Engineer: The target is the large ribosomal RNA subunit accumulation protein YceD, from Piscirickettsiaceae.

Target sequence: MFDKLPDLIDPVYSAQHNKQFVARVNQARFPRLKEQLVSAENDVEVNVQFYYHKQFKMHAFDLQLKTVFVLECQRSLKPFDYPVTSSVTGVFVESAALAEDLPSEVEVYELLEEKISLIELIEDELLLNIPLAAINDQSEMAYDNQLEDEEASLEVDELEKKENPFAVLQGLKNNPN

Starting minibinder: MSELARLVLRRLRLMFSEDWASDPEEDEDGRPIVRLYRRRPGERNVVRSRKRFARRLRRRAEGRVRIEVIEVR

The predicted pose of the binder on its target:
Amino acid sequence: MFDKLPDLIDPVYSAQHNKQFVARVNQARFPRLKEQLVSAENDVEVNVQFYYHKQFKMHAFDLQLKTVFVLECQRSLKPFDYPVTSSVTGVFVESAALAEDLPSEVEVYELLEEKISLIELIEDELLLNIPLAAINDQSEMAYDNQLEDEEASLEVDELEKKENPFAVLQGLKNNPN
Amino acid sequence: MSELARLVLRRLRLMFSEDWASDPEEDEDGRPIVRLYRRRPGERNVVRSRKRFARRLRRRAEGRVRIEVIEVR
Repeated sequence: MFDKLPDLIDPVYSAQHNKQFVARVNQARFPRLKEQLVSAENDVEVNVQFYYHKQFKMHAFDLQLKTVFVLECQRSLKPFDYPVTSSVTGVFVESAALAEDLPSEVEVYELLEEKISLIELIEDELLLNIPLAAINDQSEMAYDNQLEDEEASLEVDELEKKENPFAVLQGLKNNPN
Repeated sequence: MSELARLVLRRLRLMFSEDWASDPEEDEDGRPIVRLYRRRPGERNVVRSRKRFARRLRRRAEGRVRIEVIEVR
């Protein structure tokens, strides 16, 4: 499975034909996203299904994203991994007024032309998944984030270079004493 | 002005590069508010609903920051 997403798609045509795009796209392909990450080495797993939504009577898409952001912790200033899994439903309308009564979690895209950039649509969702305050959860909640923070903890220990790794309070995940 | 409101502003500017967002202010009730102005029509083939996107971002701020969308020509 490769990173070939079309540049421009016709969302009405795609929804009428139940088009599906499944790809793995390098984070560096997203210009606004990569400027927000410590590194853009990871891939984004993308699954977008276009369809006609019978209840809303609108052309729609379901987008599923999975990736790992490398972010800088605002507290420690060290990099950490931030896993992202996101699912969103959106609809395409000629006017946003037509979608005022839809559920608030449904994204509404007002079509100005026949084709849209799929990369930009995906990037917008990725950007929303960047936490407002990037803090490595290990410093606040030790047990549930232990697997996620193991890689970040190793990098943090390297920077501190104290006498031993277990002198670091986070190295006491089994015991905060 | 709250630090959370500044983080919201930064995200709005990242998401809506063609729009203008004010510095964080306080409304008449003292709550932090960020106003999002549209400075000119976008260059995109599609325009995302700013109100719904602001609602998603407001939820990430746990409702502590008000986001108001103001249409400007």

Analyst: All structures and binding effects here are computed estimates that experiments would have to confirm.

Engineer: The first step swaps binder L to Y at position 7 and F to A at 53. What happens?

Analyst: Predicted affinity falls sharply. L7 rested against target L132 and A133, and F53 against L128. The variant has no reliable docking, so I can't divide the blame between crowding one hydrophobic contact and stripping another.

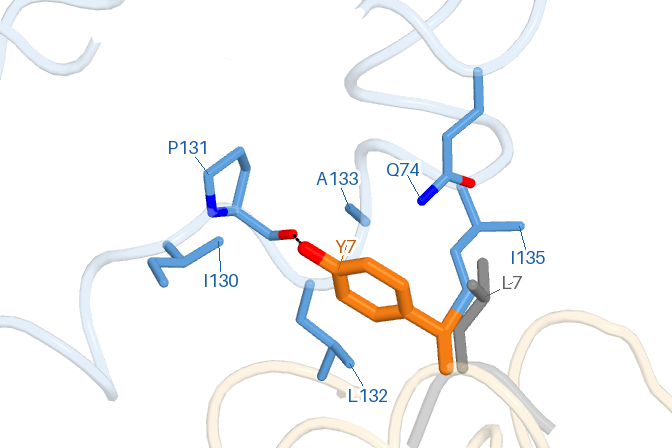
L to Y at 7 near target L132 and A133, with the old side chain gray, the new one orange and target residues blue. Throughout, dashed lines are the polar contacts of just the one model drawn; a bond that most other predictions lack is treated as absent in the text.

Engineer: What about R to W at position 48, in the third strand?

Analyst: Predicted affinity is about level. Tryptophan gives up the salt bridge to target D124, but hydrogen-bonds to Y109 and D124 and reaches E107, perhaps an even trade.

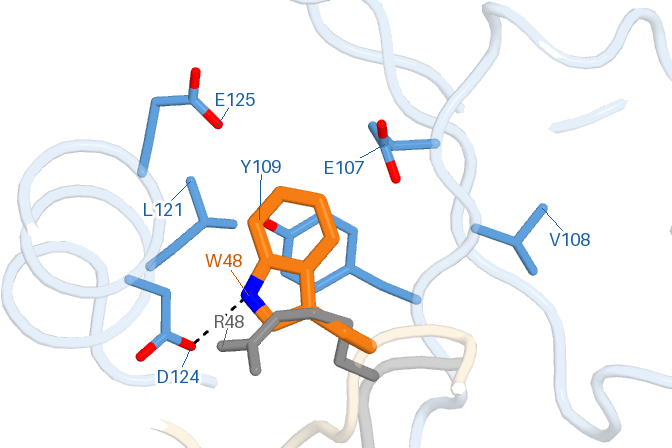
R to W at 48, with target E107, Y109 and D124.

Engineer: And R to Y at position 44, R to V at 48 and R to V at 60?

Analyst: That scores below the baseline, with no dependable placement. The arginines supplied salt bridges to target E120 and D124 and a hydrogen bond to L128's backbone. Removing so much positive charge may suit this acidic surface poorly.

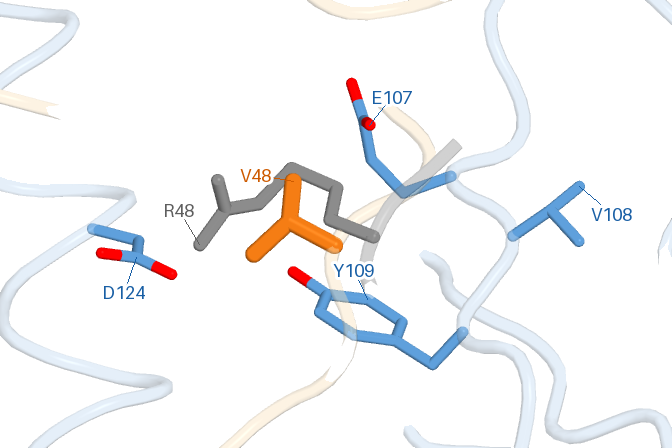
R to V at 48, with target Y109 and D124.

Engineer: Take two loop swaps, S to P at position 17 and N to T at 45.

Analyst: Predicted affinity rises, making this the baseline. P17 grazes target R32, where serine had no steady contact. T45 keeps the backbone pairing with target L112 and E113 and trades a hydrogen bond to K115 for bonds to S117 and E120. Either swap could be responsible.

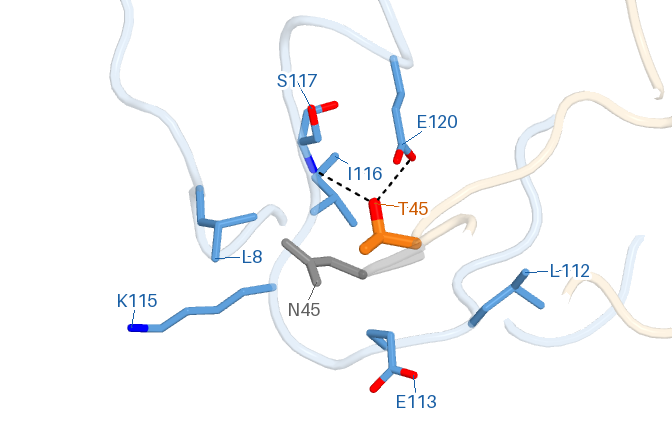
N to T at 45, with target E113, K115, S117 and E120.

Engineer: What does L to F at position 7 do alone?

Analyst: Predicted affinity is lower. The ring still meets target L132, but binder R11, a helical turn away, loses its hold on P131 and L132. An aromatic may crowd this spot, which would also fit the earlier tyrosine.

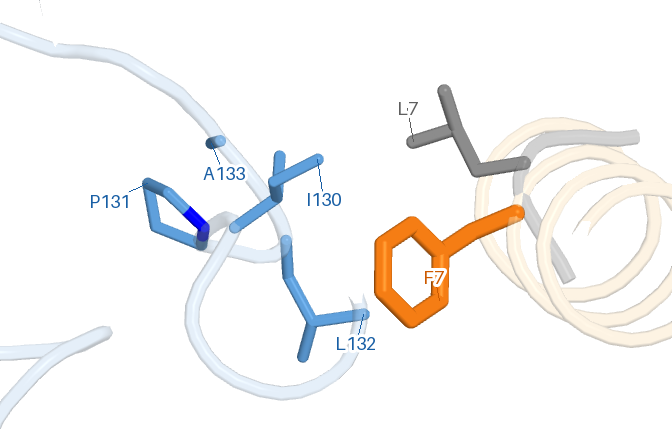
L to F at 7, with target P131 and L132.

Engineer: How about R to P at position 48?

Analyst: Predicted affinity rises substantially, and this becomes the baseline. In the previous baseline, arginine formed salt bridges with target E107 and E125. Proline abandons them and nestles against Y109 and D124. Since tryptophan gained nothing earlier, backbone rigidity may matter more than bulk or charge, though contacts alone can't establish that.

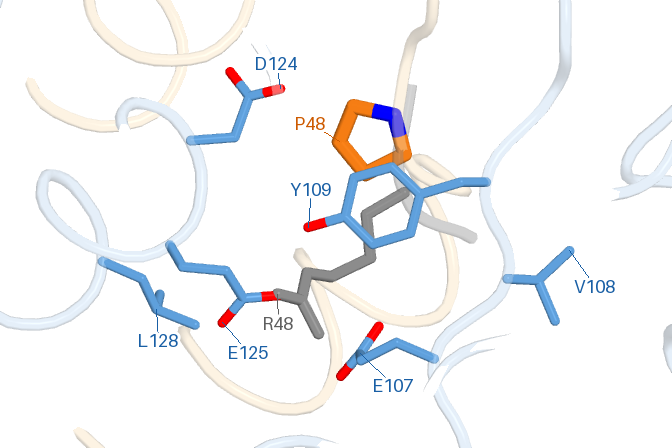
R to P at 48, with target E107, Y109, D124 and E125.

Engineer: Next are L to A at position 9, R to A at 38 and R to M at 60.

Analyst: Together they score above the baseline and replace it. Position 9 has no steady target contact either way. Binder R40 takes over R38's salt bridge to target E110. M60, in the second helix, leaves L128 and N129 for L132, a plausible hydrophobic match, but no swap is isolated.

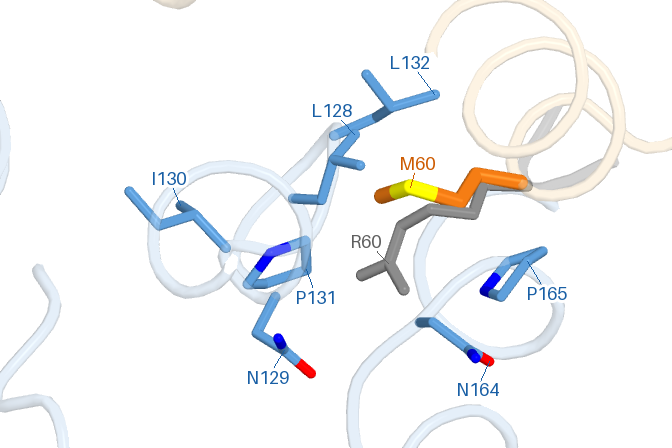
R to M at 60, with target L128, N129 and L132.

Engineer: And R to K at position 40, A to R at 61 and R to K at 64?

Analyst: Predicted affinity falls a long way. The binder shifts, and neither lysine keeps its arginine's contacts: target E110 and L112 for position 40, L169 for 64. R61 leans on L132, which alanine only brushed. Preserving charge seems insufficient, though R61 could also be the disturbance.

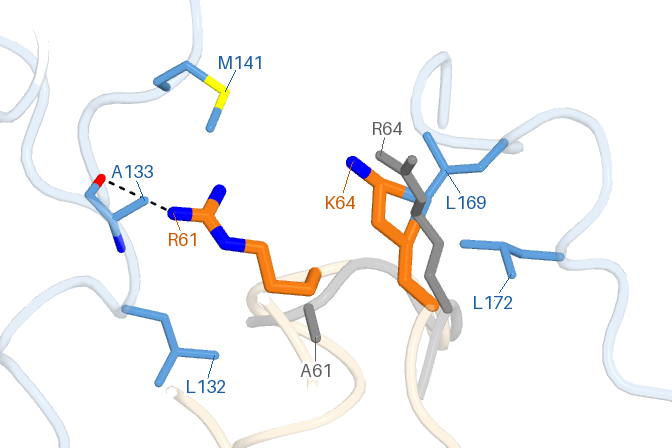
R to K at 64 and A to R at 61, with target L132 and L169, the old binder laid onto the new pose.

Engineer: What comes of L to R at position 57 with M to F at 60?

Analyst: It scores far below the baseline. Both original residues covered target L132. Now the binder moves, R57 finds no steady partner and F60 turns to L128. Losing that hydrophobic cover is a likely cost.

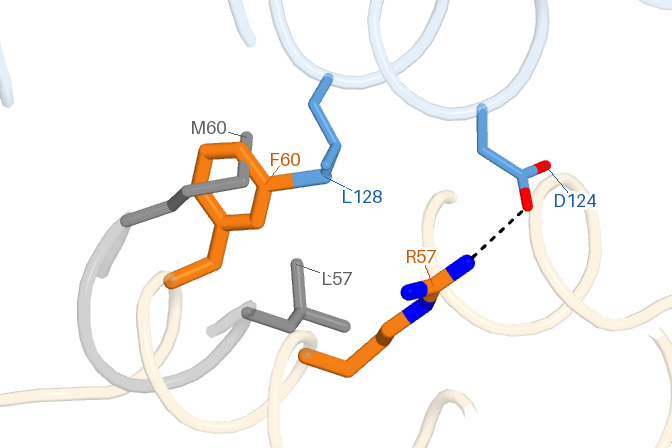
M to F at 60 and L to R at 57, with target D124 and L128, the old binder laid onto the new pose.

Engineer: Consider V to F at position 8, R to Y at 52 and M to I at 60.

Analyst: Predicted affinity is much lower. R52 hydrogen-bonded to the target backbone at A99, L102, P103 and V106, while Y52 merely lies against V106 and V108. F8 and I60 both touch target L132, but binder L7 loses it. I suspect the missing arginine network, without being able to separate the swaps.

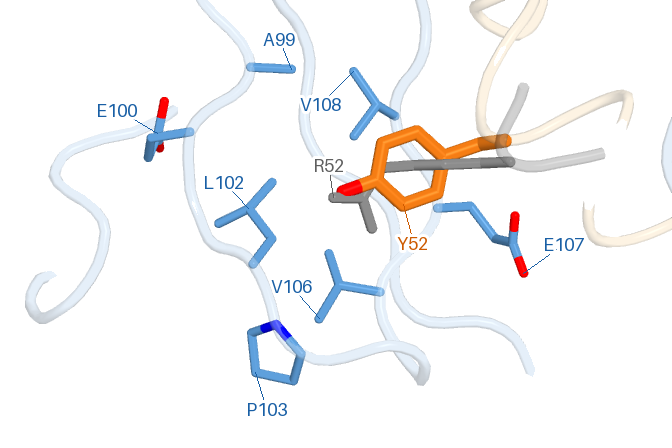
R to Y at 52, with target A99, L102, P103, V106 and V108.

Engineer: What about V to A at position 46, P to R at 48 and M to R at 60?

Analyst: Predicted affinity falls, and the binder repositions. A46 loses valine's contacts with target F92 and I116. R48 regains salt bridges to E107 and E125, and R60 leaves L132 for L128's backbone. Those polar contacts apparently don't repay the lost packing, including some by binder F53.

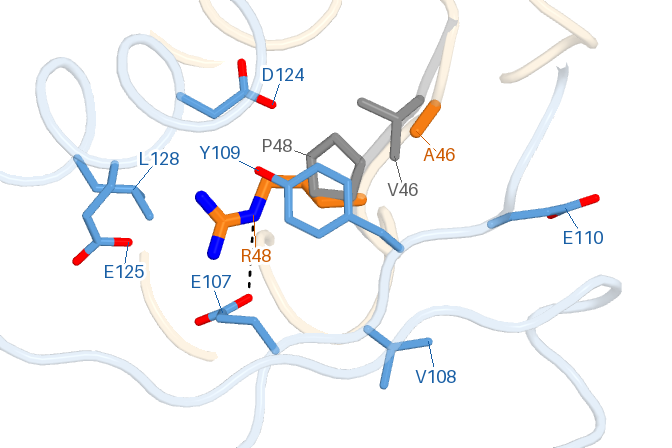
V to A at 46 and P to R at 48, with target E107, Y109 and E125.

Engineer: Does L to Y at position 4 matter?

Analyst: Predicted affinity hardly moves. Leucine only skimmed target L132 and L169, and tyrosine skims L132, so this end of the first helix seems peripheral.

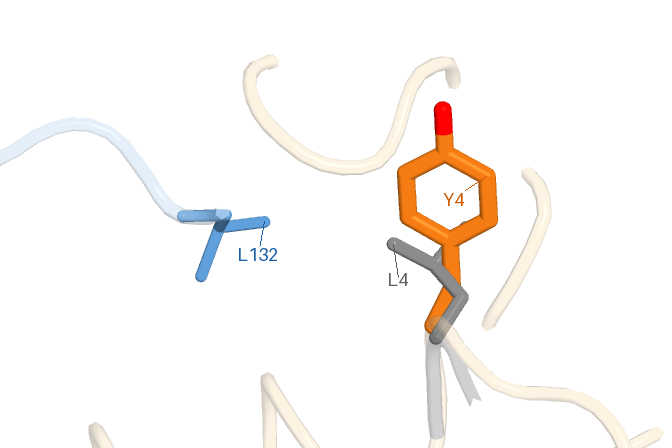
L to Y at 4 near target L132, the old binder laid onto the new pose.

Engineer: And R to I at position 11 with S to K at 49?

Analyst: The pair scores far below the baseline. Isoleucine touches target P131 but can't reproduce arginine's hydrogen bonds to the backbone of L127, I130 and P131. In a shifted pose, K49 makes salt bridges with E120 and D124, while serine's backbone pairing with V108 disappears. Either loss could matter.

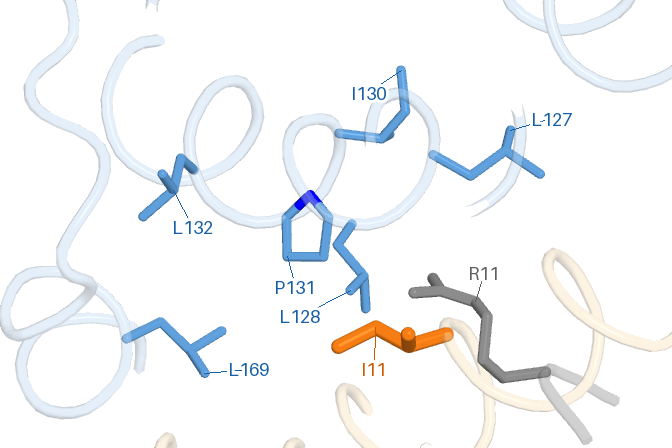
R to I at 11, with target L127, I130 and P131.

Engineer: What does E to Q at position 62 change?

Analyst: Predicted affinity stays about the same. This loop glutamate only brushed target F166 and L169, and glutamine has no steady contact, so little seems at stake.

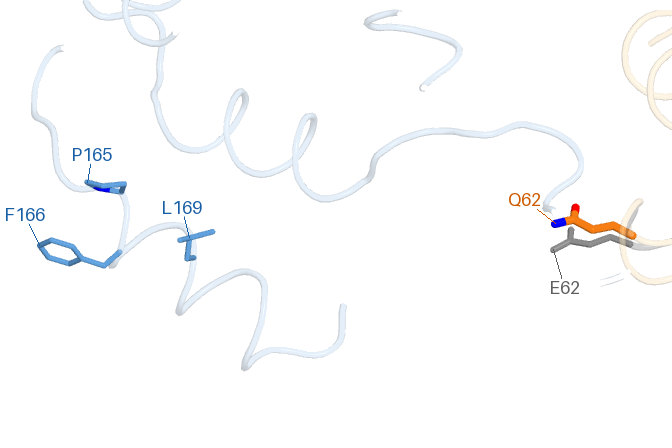
E to Q at 62, with target F166 and L169.

Engineer: How do R to K at position 44 and R to F at 55 fare?

Analyst: Predicted affinity falls steeply, and the docking is unreliable. R44 formed salt bridges with target E120 and D124, and R55 lay against S104. Lysine may not span both acids as arginine's broad tip does, but F55 could equally be responsible.

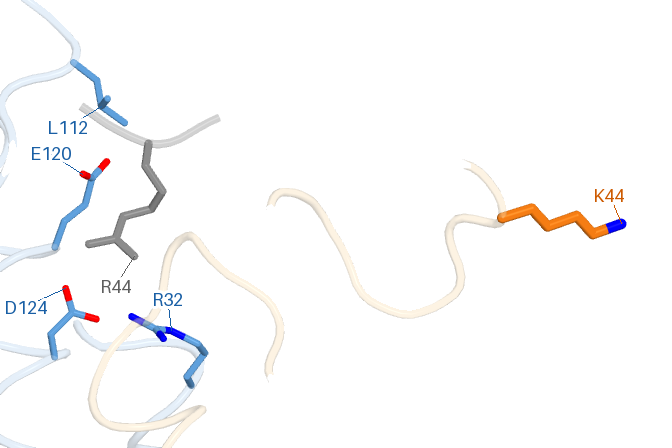
R to K at 44, with target R32, E120 and D124, the variant laid onto the earlier pose.

Engineer: And T back to N at position 45?

Analyst: It scores level with the baseline. Asparagine exchanges the hydrogen bonds to target S117 and E120 for one to K115, keeping the backbone pairing with L112 and E113. That pairing may be what counts, and threonine can't simply be credited with the earlier gain.

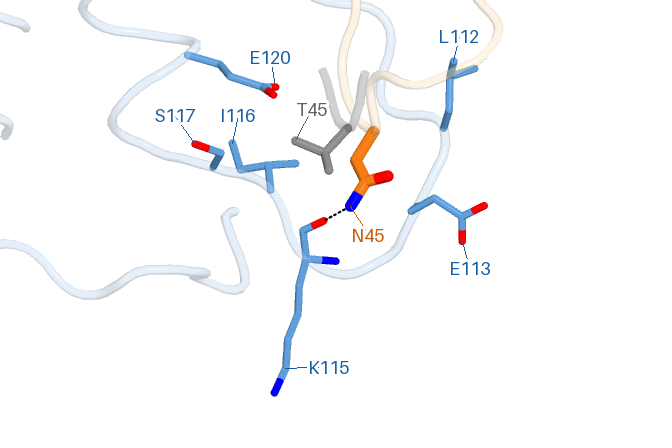
T to N at 45, with target L112, E113, K115, S117 and E120.

Engineer: Which design is best overall?

Analyst: The baseline carrying A9, P17, A38, T45, P48 and M60. Its predicted affinity is far higher than the start's, and its interface is confidently modelled.

Final sequence: MSELARLVARRLRLMFPEDWASDPEEDEDGRPIVRLYARRPGERTVVPSRKRFARRLRRMAEGRVRIEVIEVR

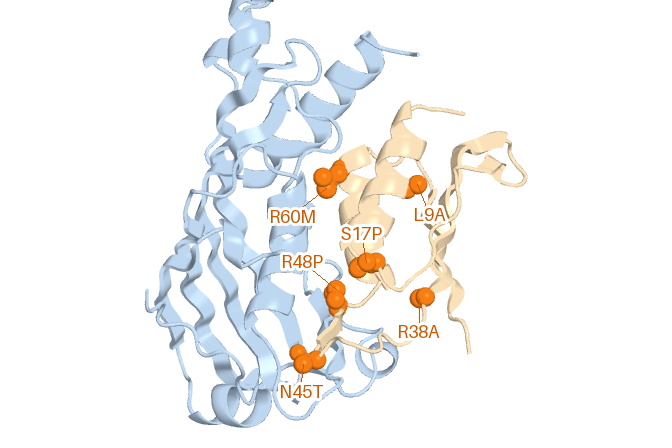
The final complex, with the target pale blue, the binder pale orange and side chains that differ from the start as orange spheres.

Engineer: So what does this target want?

Analyst: The predictions favor a binder whose residues 45, 47 and 49 pair their backbone with the target's stretch from V108 to E113. Proline at 48, against target Y109, is the clearest single gain, and T or N serves at 45.

They also favor hydrophobic cover: binder L7, L57 and M60 on target L132, L14 on L127, M15 and F53 on L128, and V46 on F92 and I116. Arginines at binder 11 and 52 hold the target's backbone, while those at 40, 44 and 56 meet its acids. Support for these comes mostly from contacts and combined swaps, so individual contributions remain uncertain.

The predictions argue against aromatics at 7, against replacing the anchoring arginines, even with lysine, and against trading close packing for extra salt bridges. Peripheral positions 4 and 62 tolerate the swaps tried, without a predicted gain.